Client: What are the two sequences?

Consultant: The target is a bacterial DUF695 domain-containing protein: MSYDLMVFDPAAAPAKRGDFLDWYEQQTEWADDQDYDNPAVCTPPLQAFHADIAAEFPPAEDEDTGTDYTIDRSLIYMSFLDWDKIDDAHGAVSRLAAKHALGFFDVSSDLAEVWLPDKKGGLRIAHSD

The starting design is a 71-residue minibinder: QYLDLPPNFARRLFKRVKPAAARGERALYDLYAEYVRKYPEFRRVSPRAFVRSARAALRSGRAGRLRFPLQ

Predicted structure:
């Protein structure tokens, strides 16, 4: 169906694996009366991340191509629909999450790693399956 | 057991479910048939289970509440 990645503001997410996964499931239930297309609702690092990633991966125009962005105050959920570009998408999201000191949840990975900013401009694994 | 739906897939489907439900039950069955053709995993969900679950998710107002029991 799609290759999914999420970035998030580390301050908003629970630290422990189980609490994190409960939070993730609750956040991604998508209320039908909320606007998820407005990057202005994001915290400043997420707004900057969105500007960078959307320039490389423009928003989806249909169900088969592009990137389907769902945007909330403390997270950006991304579904990459172009199977040819999945490795590029992972590399870009990982690099840009590190650049903006954001958390990165590798939703589609077998280990479902959660990465947090280290103090050196990179990411470190916080937890995984 | 439920069909595993990625969150944004569920959101896109929910956007289709709303206008189909407003047109009537036949439109929901037509949507099911479209999804079975495009996504073979939907063959594991009966047509009646699809329509029932679509209506339940609409009452909740949350796409993540699209839960399709497997046959």
């Amino acid at each position: 169906m799609s290759y999914d990645l999420m970035v998030f503001d580390p301050a908003a997410a629970p630290a422990k694996r189980g609490d994190f996964l409960d939070w993730y499931e609750q956040q991604t239930e998508w209320a039908d009366d909320q606007d998820y297309d407005n990057p202005a609702v994001c915290t400043p690092p997420l707004q900057a991340f969105h500007a960078d990633i959307a320039a490389e991966f423009p928003p989806a125009e249909d169900e088969d191509t592009g990137t389907d962005y769902t945007i909330d105050r403390s997270l950006i959920y991304m579904s990459f629909l172009d199977w040819d570009k999945i490795d590029d998408a992972h590399g870009a999201v990982s690099r840009l999450a590190a650049k903006h000191a954001l958390g990165f949840f590798d939703v589609s990975s077998d280990l479902a790693e959660v990465w947090l900013p280290d103090k050196k401009g990179g990411l470190r694994i916080a937890h995984s399956d | 057991q439920y069909l595993d739906l990625p969150p944004n897939f569920a959101r896109r489907l929910f956007k289709r479910v709303k206008p189909a439900a407003a047109r009537g039950e036949r439109a929901l069955y037509d949507l099911y048939a479209e999804y079975v053709r495009k996504y073979p995993e939907f063959r594991r969900v009966s047509p009646r289970a699809f329509v029932r679950s679509a209506r339940a998710a609409l009452r909740s107002g949350r796409a993540g509440r699209l839960r399709f029991p497997l046959q």

Client: And the site?

Consultant: It spans the target's helical T28, an acidic loop from E29 to D32, strand residues including D68, T70, Y77 and S79, and loop residues D37, E63 and D64. The binder presents mainly its first helix and a loop near its C-terminus. All structures and outcomes here are computed, and none is measured.

Client: Each round is compared with the baseline, the best design so far. What does G64->Y do in that binder loop?

Consultant: The modelled interface deteriorates sharply. Glycine makes a backbone hydrogen bond with target E29, whereas tyrosine only rests against it. Binder P7 and N8 also lose hydrogen bonds. The loop probably needs glycine's small size or backbone freedom.

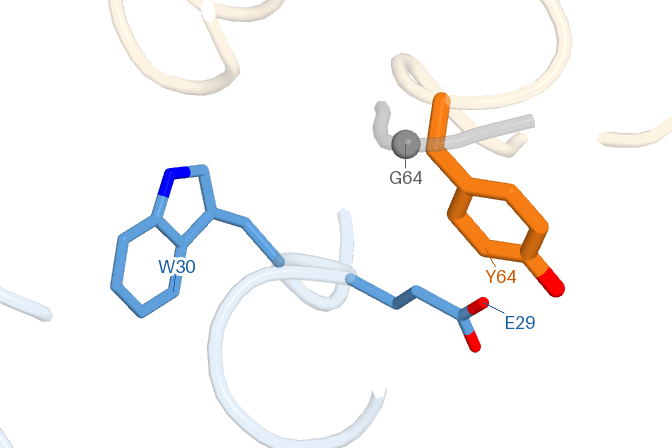
G64->Y beside target E29 and W30, with the old side chain gray, the new one orange and target residues blue. In every panel, a dashed line is a polar contact in that particular model; a bond that most other predictions lack is treated as absent in the text.

Client: And R11->L, in the first helix?

Consultant: The calculation disfavors it. Arginine lies against target W30, Y36 and T70, hydrogen-bonds to T70 and forms a salt bridge with D37. Leucine keeps only the W30 contact, suggesting that a greasy side chain does just part of the job.

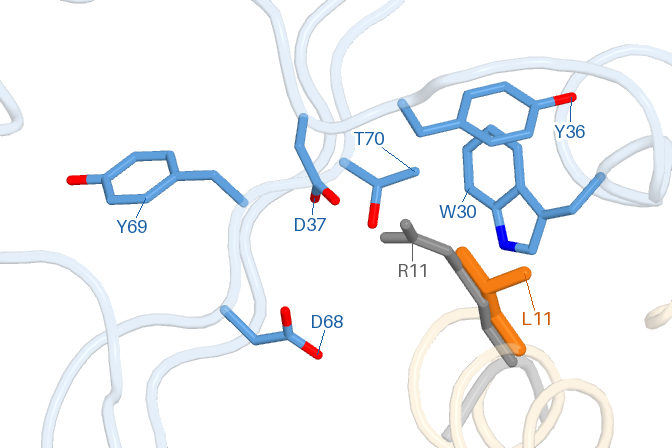
R11->L with target W30, Y36, D37, D68, Y69 and T70.

Client: What about R11->E + R62->L?

Consultant: That is predicted to be severely damaging. No reliable binding arrangement emerges. Binder R62 ordinarily leans on target E29 and A31, and glutamate at 11 might repel target D37, but the two replacements' effects cannot be separated.

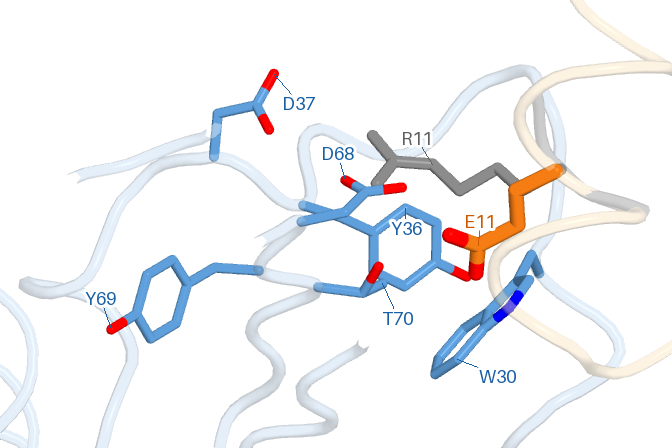
R11->E, superimposed on the earlier pose, with target W30, Y36, D37, D68, Y69 and T70.

Client: How does N8->Q fare in the same helix?

Consultant: It is strongly disfavored. Asparagine hydrogen-bonds to target W30, T70, S79 and the D68 backbone. Glutamine bonds only to D68 and T70, and binder R11 loses its salt bridge. One extra methylene seems to put the amide out of register.

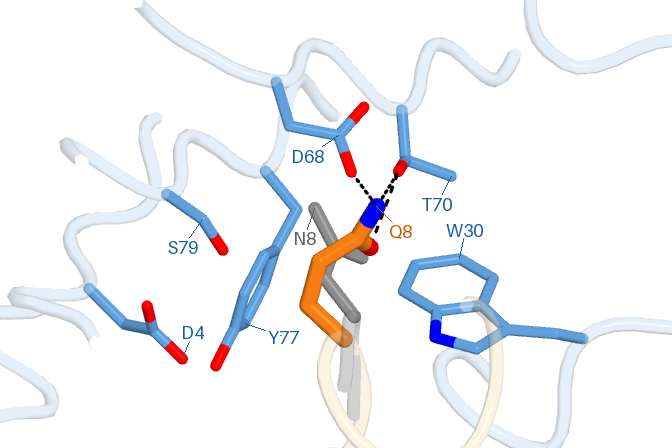
N8->Q among target D4, W30, D68, T70, Y77 and S79.

Client: And F42->L, in the third helix?

Consultant: The modelled interface deteriorates. Phenylalanine merely grazes target M1, and leucine has no lasting target contact. Binder N8 loses its packing against target S79 while binder K18 gains some against target D32. These small shifts leave the result unexplained.

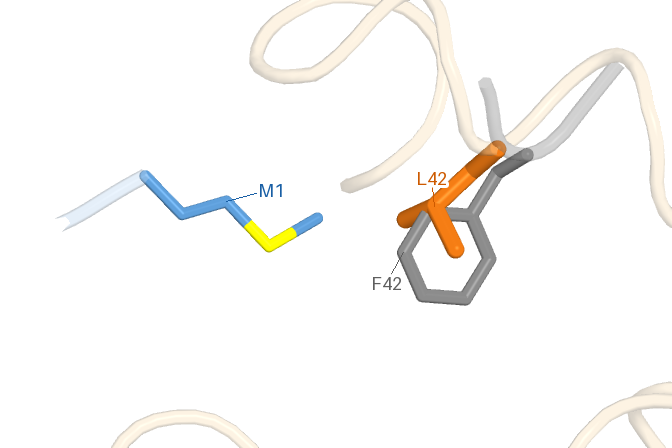
F42->L near target M1.

Client: What happens with R65->E, in the C-terminal loop?

Consultant: The calculation disfavors it heavily and cannot place the binder with confidence. Arginine pairs with target E29, so reversing the charge plausibly turns attraction into repulsion.

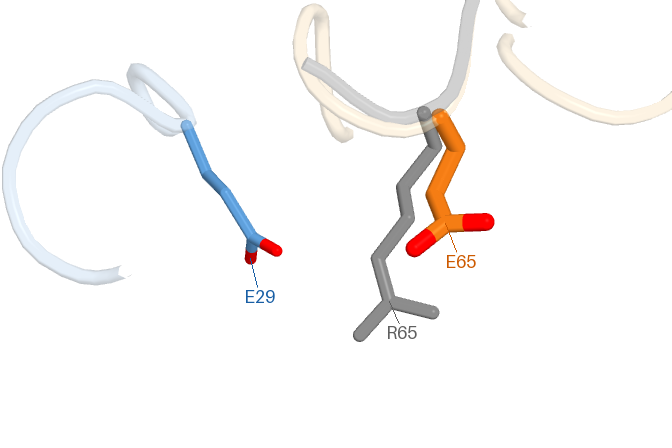
R65->E, overlaid on the earlier pose, with target E29.

Client: And K38->V, in the second helix?

Consultant: It is predicted to be damaging. Lysine forms salt bridges with target E63 and D64, while short, uncharged valine holds on to neither. That acidic patch appears to reward a long, positive side chain.

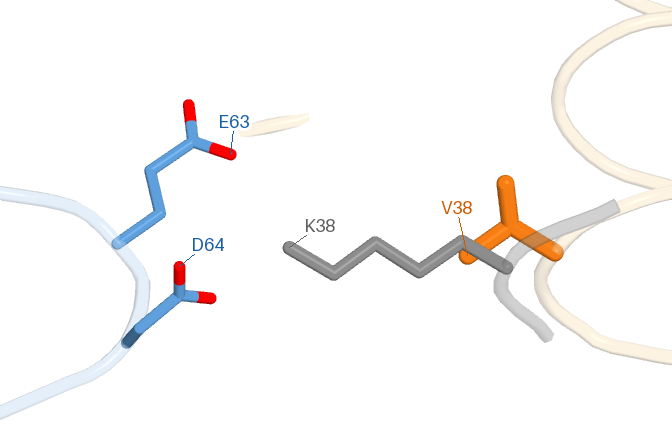
K38->V with target E63 and D64.

Client: What of Y39->F, in the adjoining loop?

Consultant: This replacement is predicted to be tolerated, with essentially no change, so the starting design remains the baseline. Tyrosine brushes target M1 and E63, and phenylalanine only E63. Binder K38 loses its bridge to target D64, yet the hydroxyl seems dispensable overall.

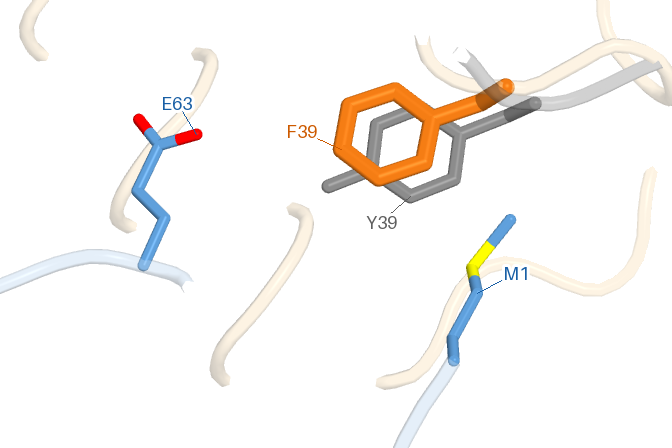
Y39->F near target M1 and E63.

Client: And F14->Y, in the first helix?

Consultant: The modelled interface improves, and Y14 joins the baseline. The ring still sits against target D32, and the new hydroxyl adds a hydrogen bond to it. Giving that acidic residue a polar partner likely explains the gain.

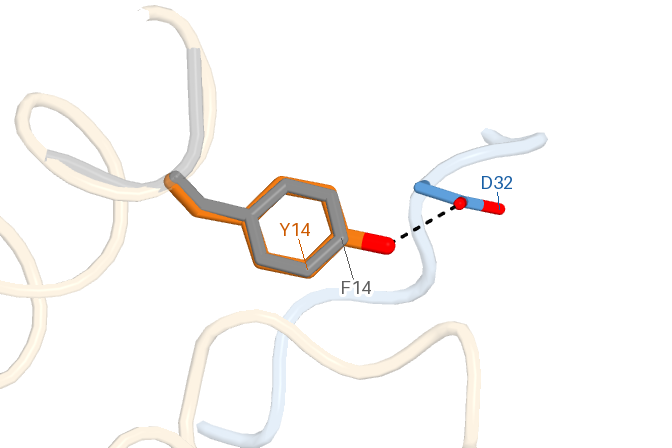
F14->Y beside target D32.

Client: How about R67->Q, near the C-terminus?

Consultant: It is favored by the calculation and carried forward. Arginine hardly reaches target E29, and glutamine has no persistent target contact. Binder N8 regains packing on target S79, which it lost with Y14, while binder R11 and R65 lose some packing. The contacts offer no clear reason for the benefit.

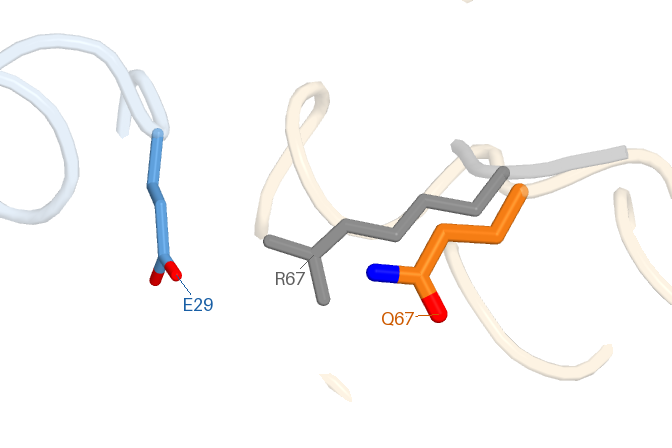
R67->Q near target E29.

Client: What does R11->Y do on this baseline?

Consultant: The modelled interface deteriorates markedly. Tyrosine lies against target W30, Y36 and T70 but lacks arginine's D37 salt bridge and T70 hydrogen bond. Binder P7 and N8 lose hydrogen bonds too, so the ring may crowd its neighbors.

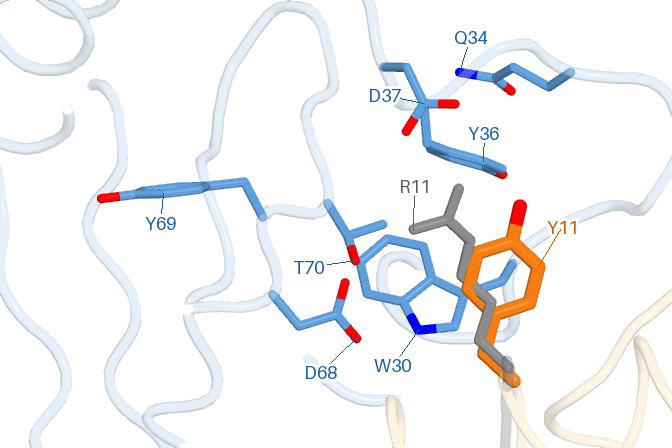
R11->Y with target W30, Q34, Y36, D37, D68, Y69 and T70.

Client: And P7->A + Y14->R, both in the first helix?

Consultant: The pair is strongly disfavored, and the binder shifts position. Proline nestles against target T28, W30 and Y77, with a backbone hydrogen bond to W30, whereas alanine only skims T28 and W30. R14 trades tyrosine's hydrogen bond to target D32 for a salt bridge. Losing proline's fit is a plausible cause, but neither replacement is isolated.

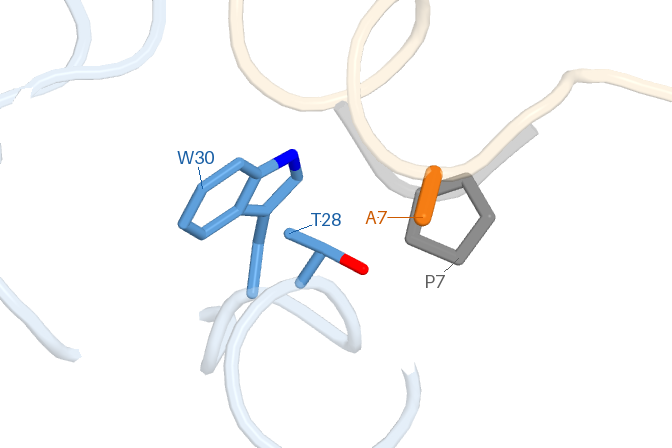
P7->A with target T28 and W30, the old binder superimposed on the new pose.

Client: What about R65->L?

Consultant: It is predicted to be damaging. Leucine touches target E29 but cannot form arginine's salt bridge. Taken with the larger penalty for glutamate, this suggests a preference for positive charge here.

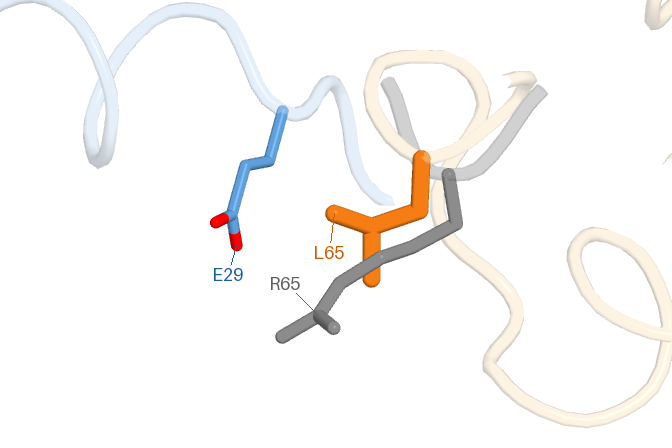
R65->L beside target E29.

Client: And P6->S + R11->K, just before and within the first helix?

Consultant: Together they are predicted to be advantageous, and both enter the baseline. Serine exchanges proline's packing on target M1 for faint contact with S2 and D4. Lysine keeps arginine's contacts with target W30 and T70, moves the salt bridge from D37 to D68, and adds a hydrogen bond to the Y69 backbone. Binder N8's bond to target W30 and binder R16's bridge to target E63 disappear. Lysine's new bonds may help, though the credit belongs to the pair.

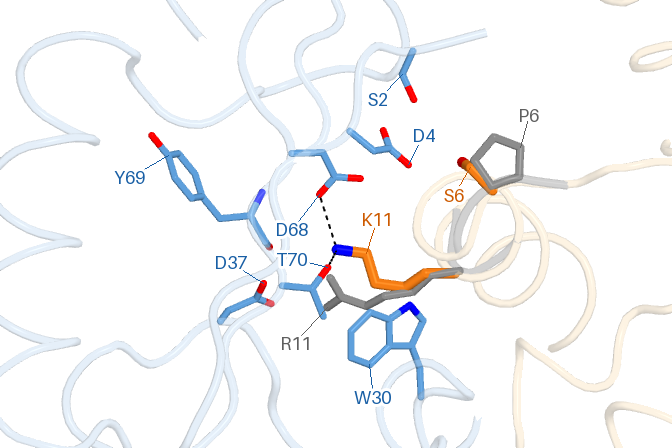
P6->S + R11->K with target S2, D4, W30, D37, D68, Y69 and T70.

Client: How does N8->Q fare alongside K11?

Consultant: Again the modelled interface deteriorates steeply. Glutamine bonds to target D68 and T70 but gives up asparagine's bonds to S79 and the D68 backbone, and binder K11 loses its bond to target Y69. Side-chain length appears to matter in both backgrounds.

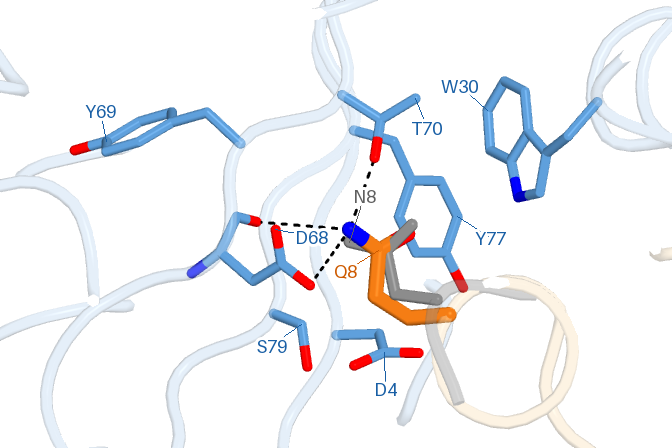
N8->Q among target D4, W30, D68, Y69, T70, Y77 and S79.

Client: And K11->Y?

Consultant: The calculation strongly disfavors it. Packing against target W30 and T70 survives, but lysine's salt bridge and both hydrogen bonds go, and binder N8 lets go of target D68. As with the earlier tyrosine, a ring seems a poor substitute for a flexible, charged chain.

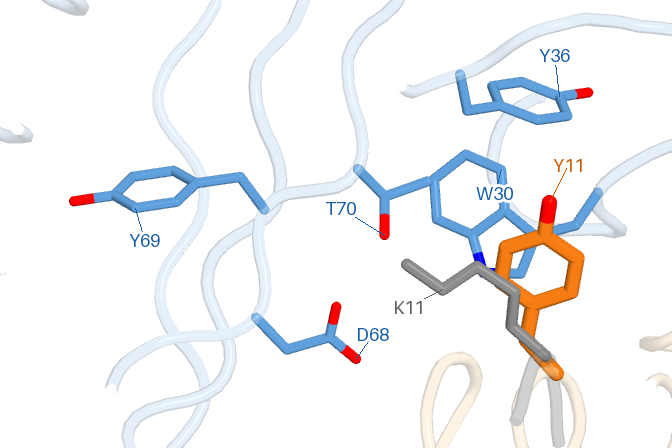
K11->Y with target W30, Y36, D68, Y69 and T70.

Client: Which design comes out best overall?

Consultant: The one carrying P6->S + R11->K + F14->Y + R67->Q. It is predicted to be far better than the start, with a confidently modelled interface: QYLDLSPNFAKRLYKRVKPAAARGERALYDLYAEYVRKYPEFRRVSPRAFVRSARAALRSGRAGRLQFPLQ

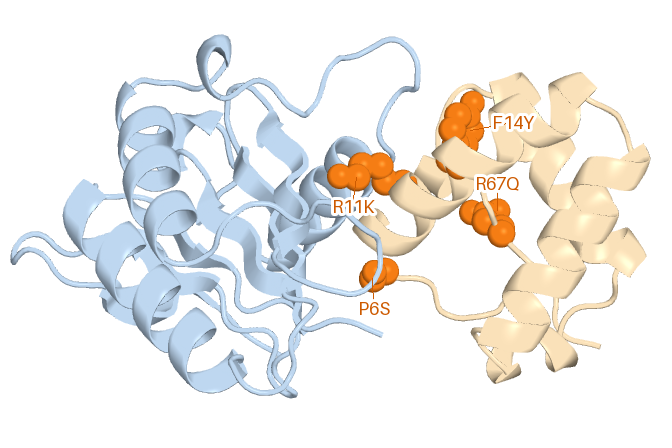
The final complex, with the target pale blue, the binder pale orange and side chains that differ from the start as orange spheres.

Client: So what does this target want from a binder?

Consultant: The predictions favor a first helix with P7 against target T28, W30 and Y77, and a short amide at 8 bonding to target D68, T70 and S79. Position 11 suits a long, positive side chain beside target W30 and T70, with lysine tested only together with S6. At 14, tyrosine gives target D32 both a ring and a hydrogen-bond donor.

Around that core, binder R12, K18 and K38 pair with target D68, D32 and D64 respectively. Binder G61, A63 and G64 bond through their backbones to the target's E29 to D32 loop, and arginine is preferred at 65. Positive charge is not favored everywhere, since glutamine does better at 67. The predictions argue against bulk at 64, a longer amide at 8, leucine or tyrosine at 11, leucine at 42, and removing the positive charge at 38 or 65.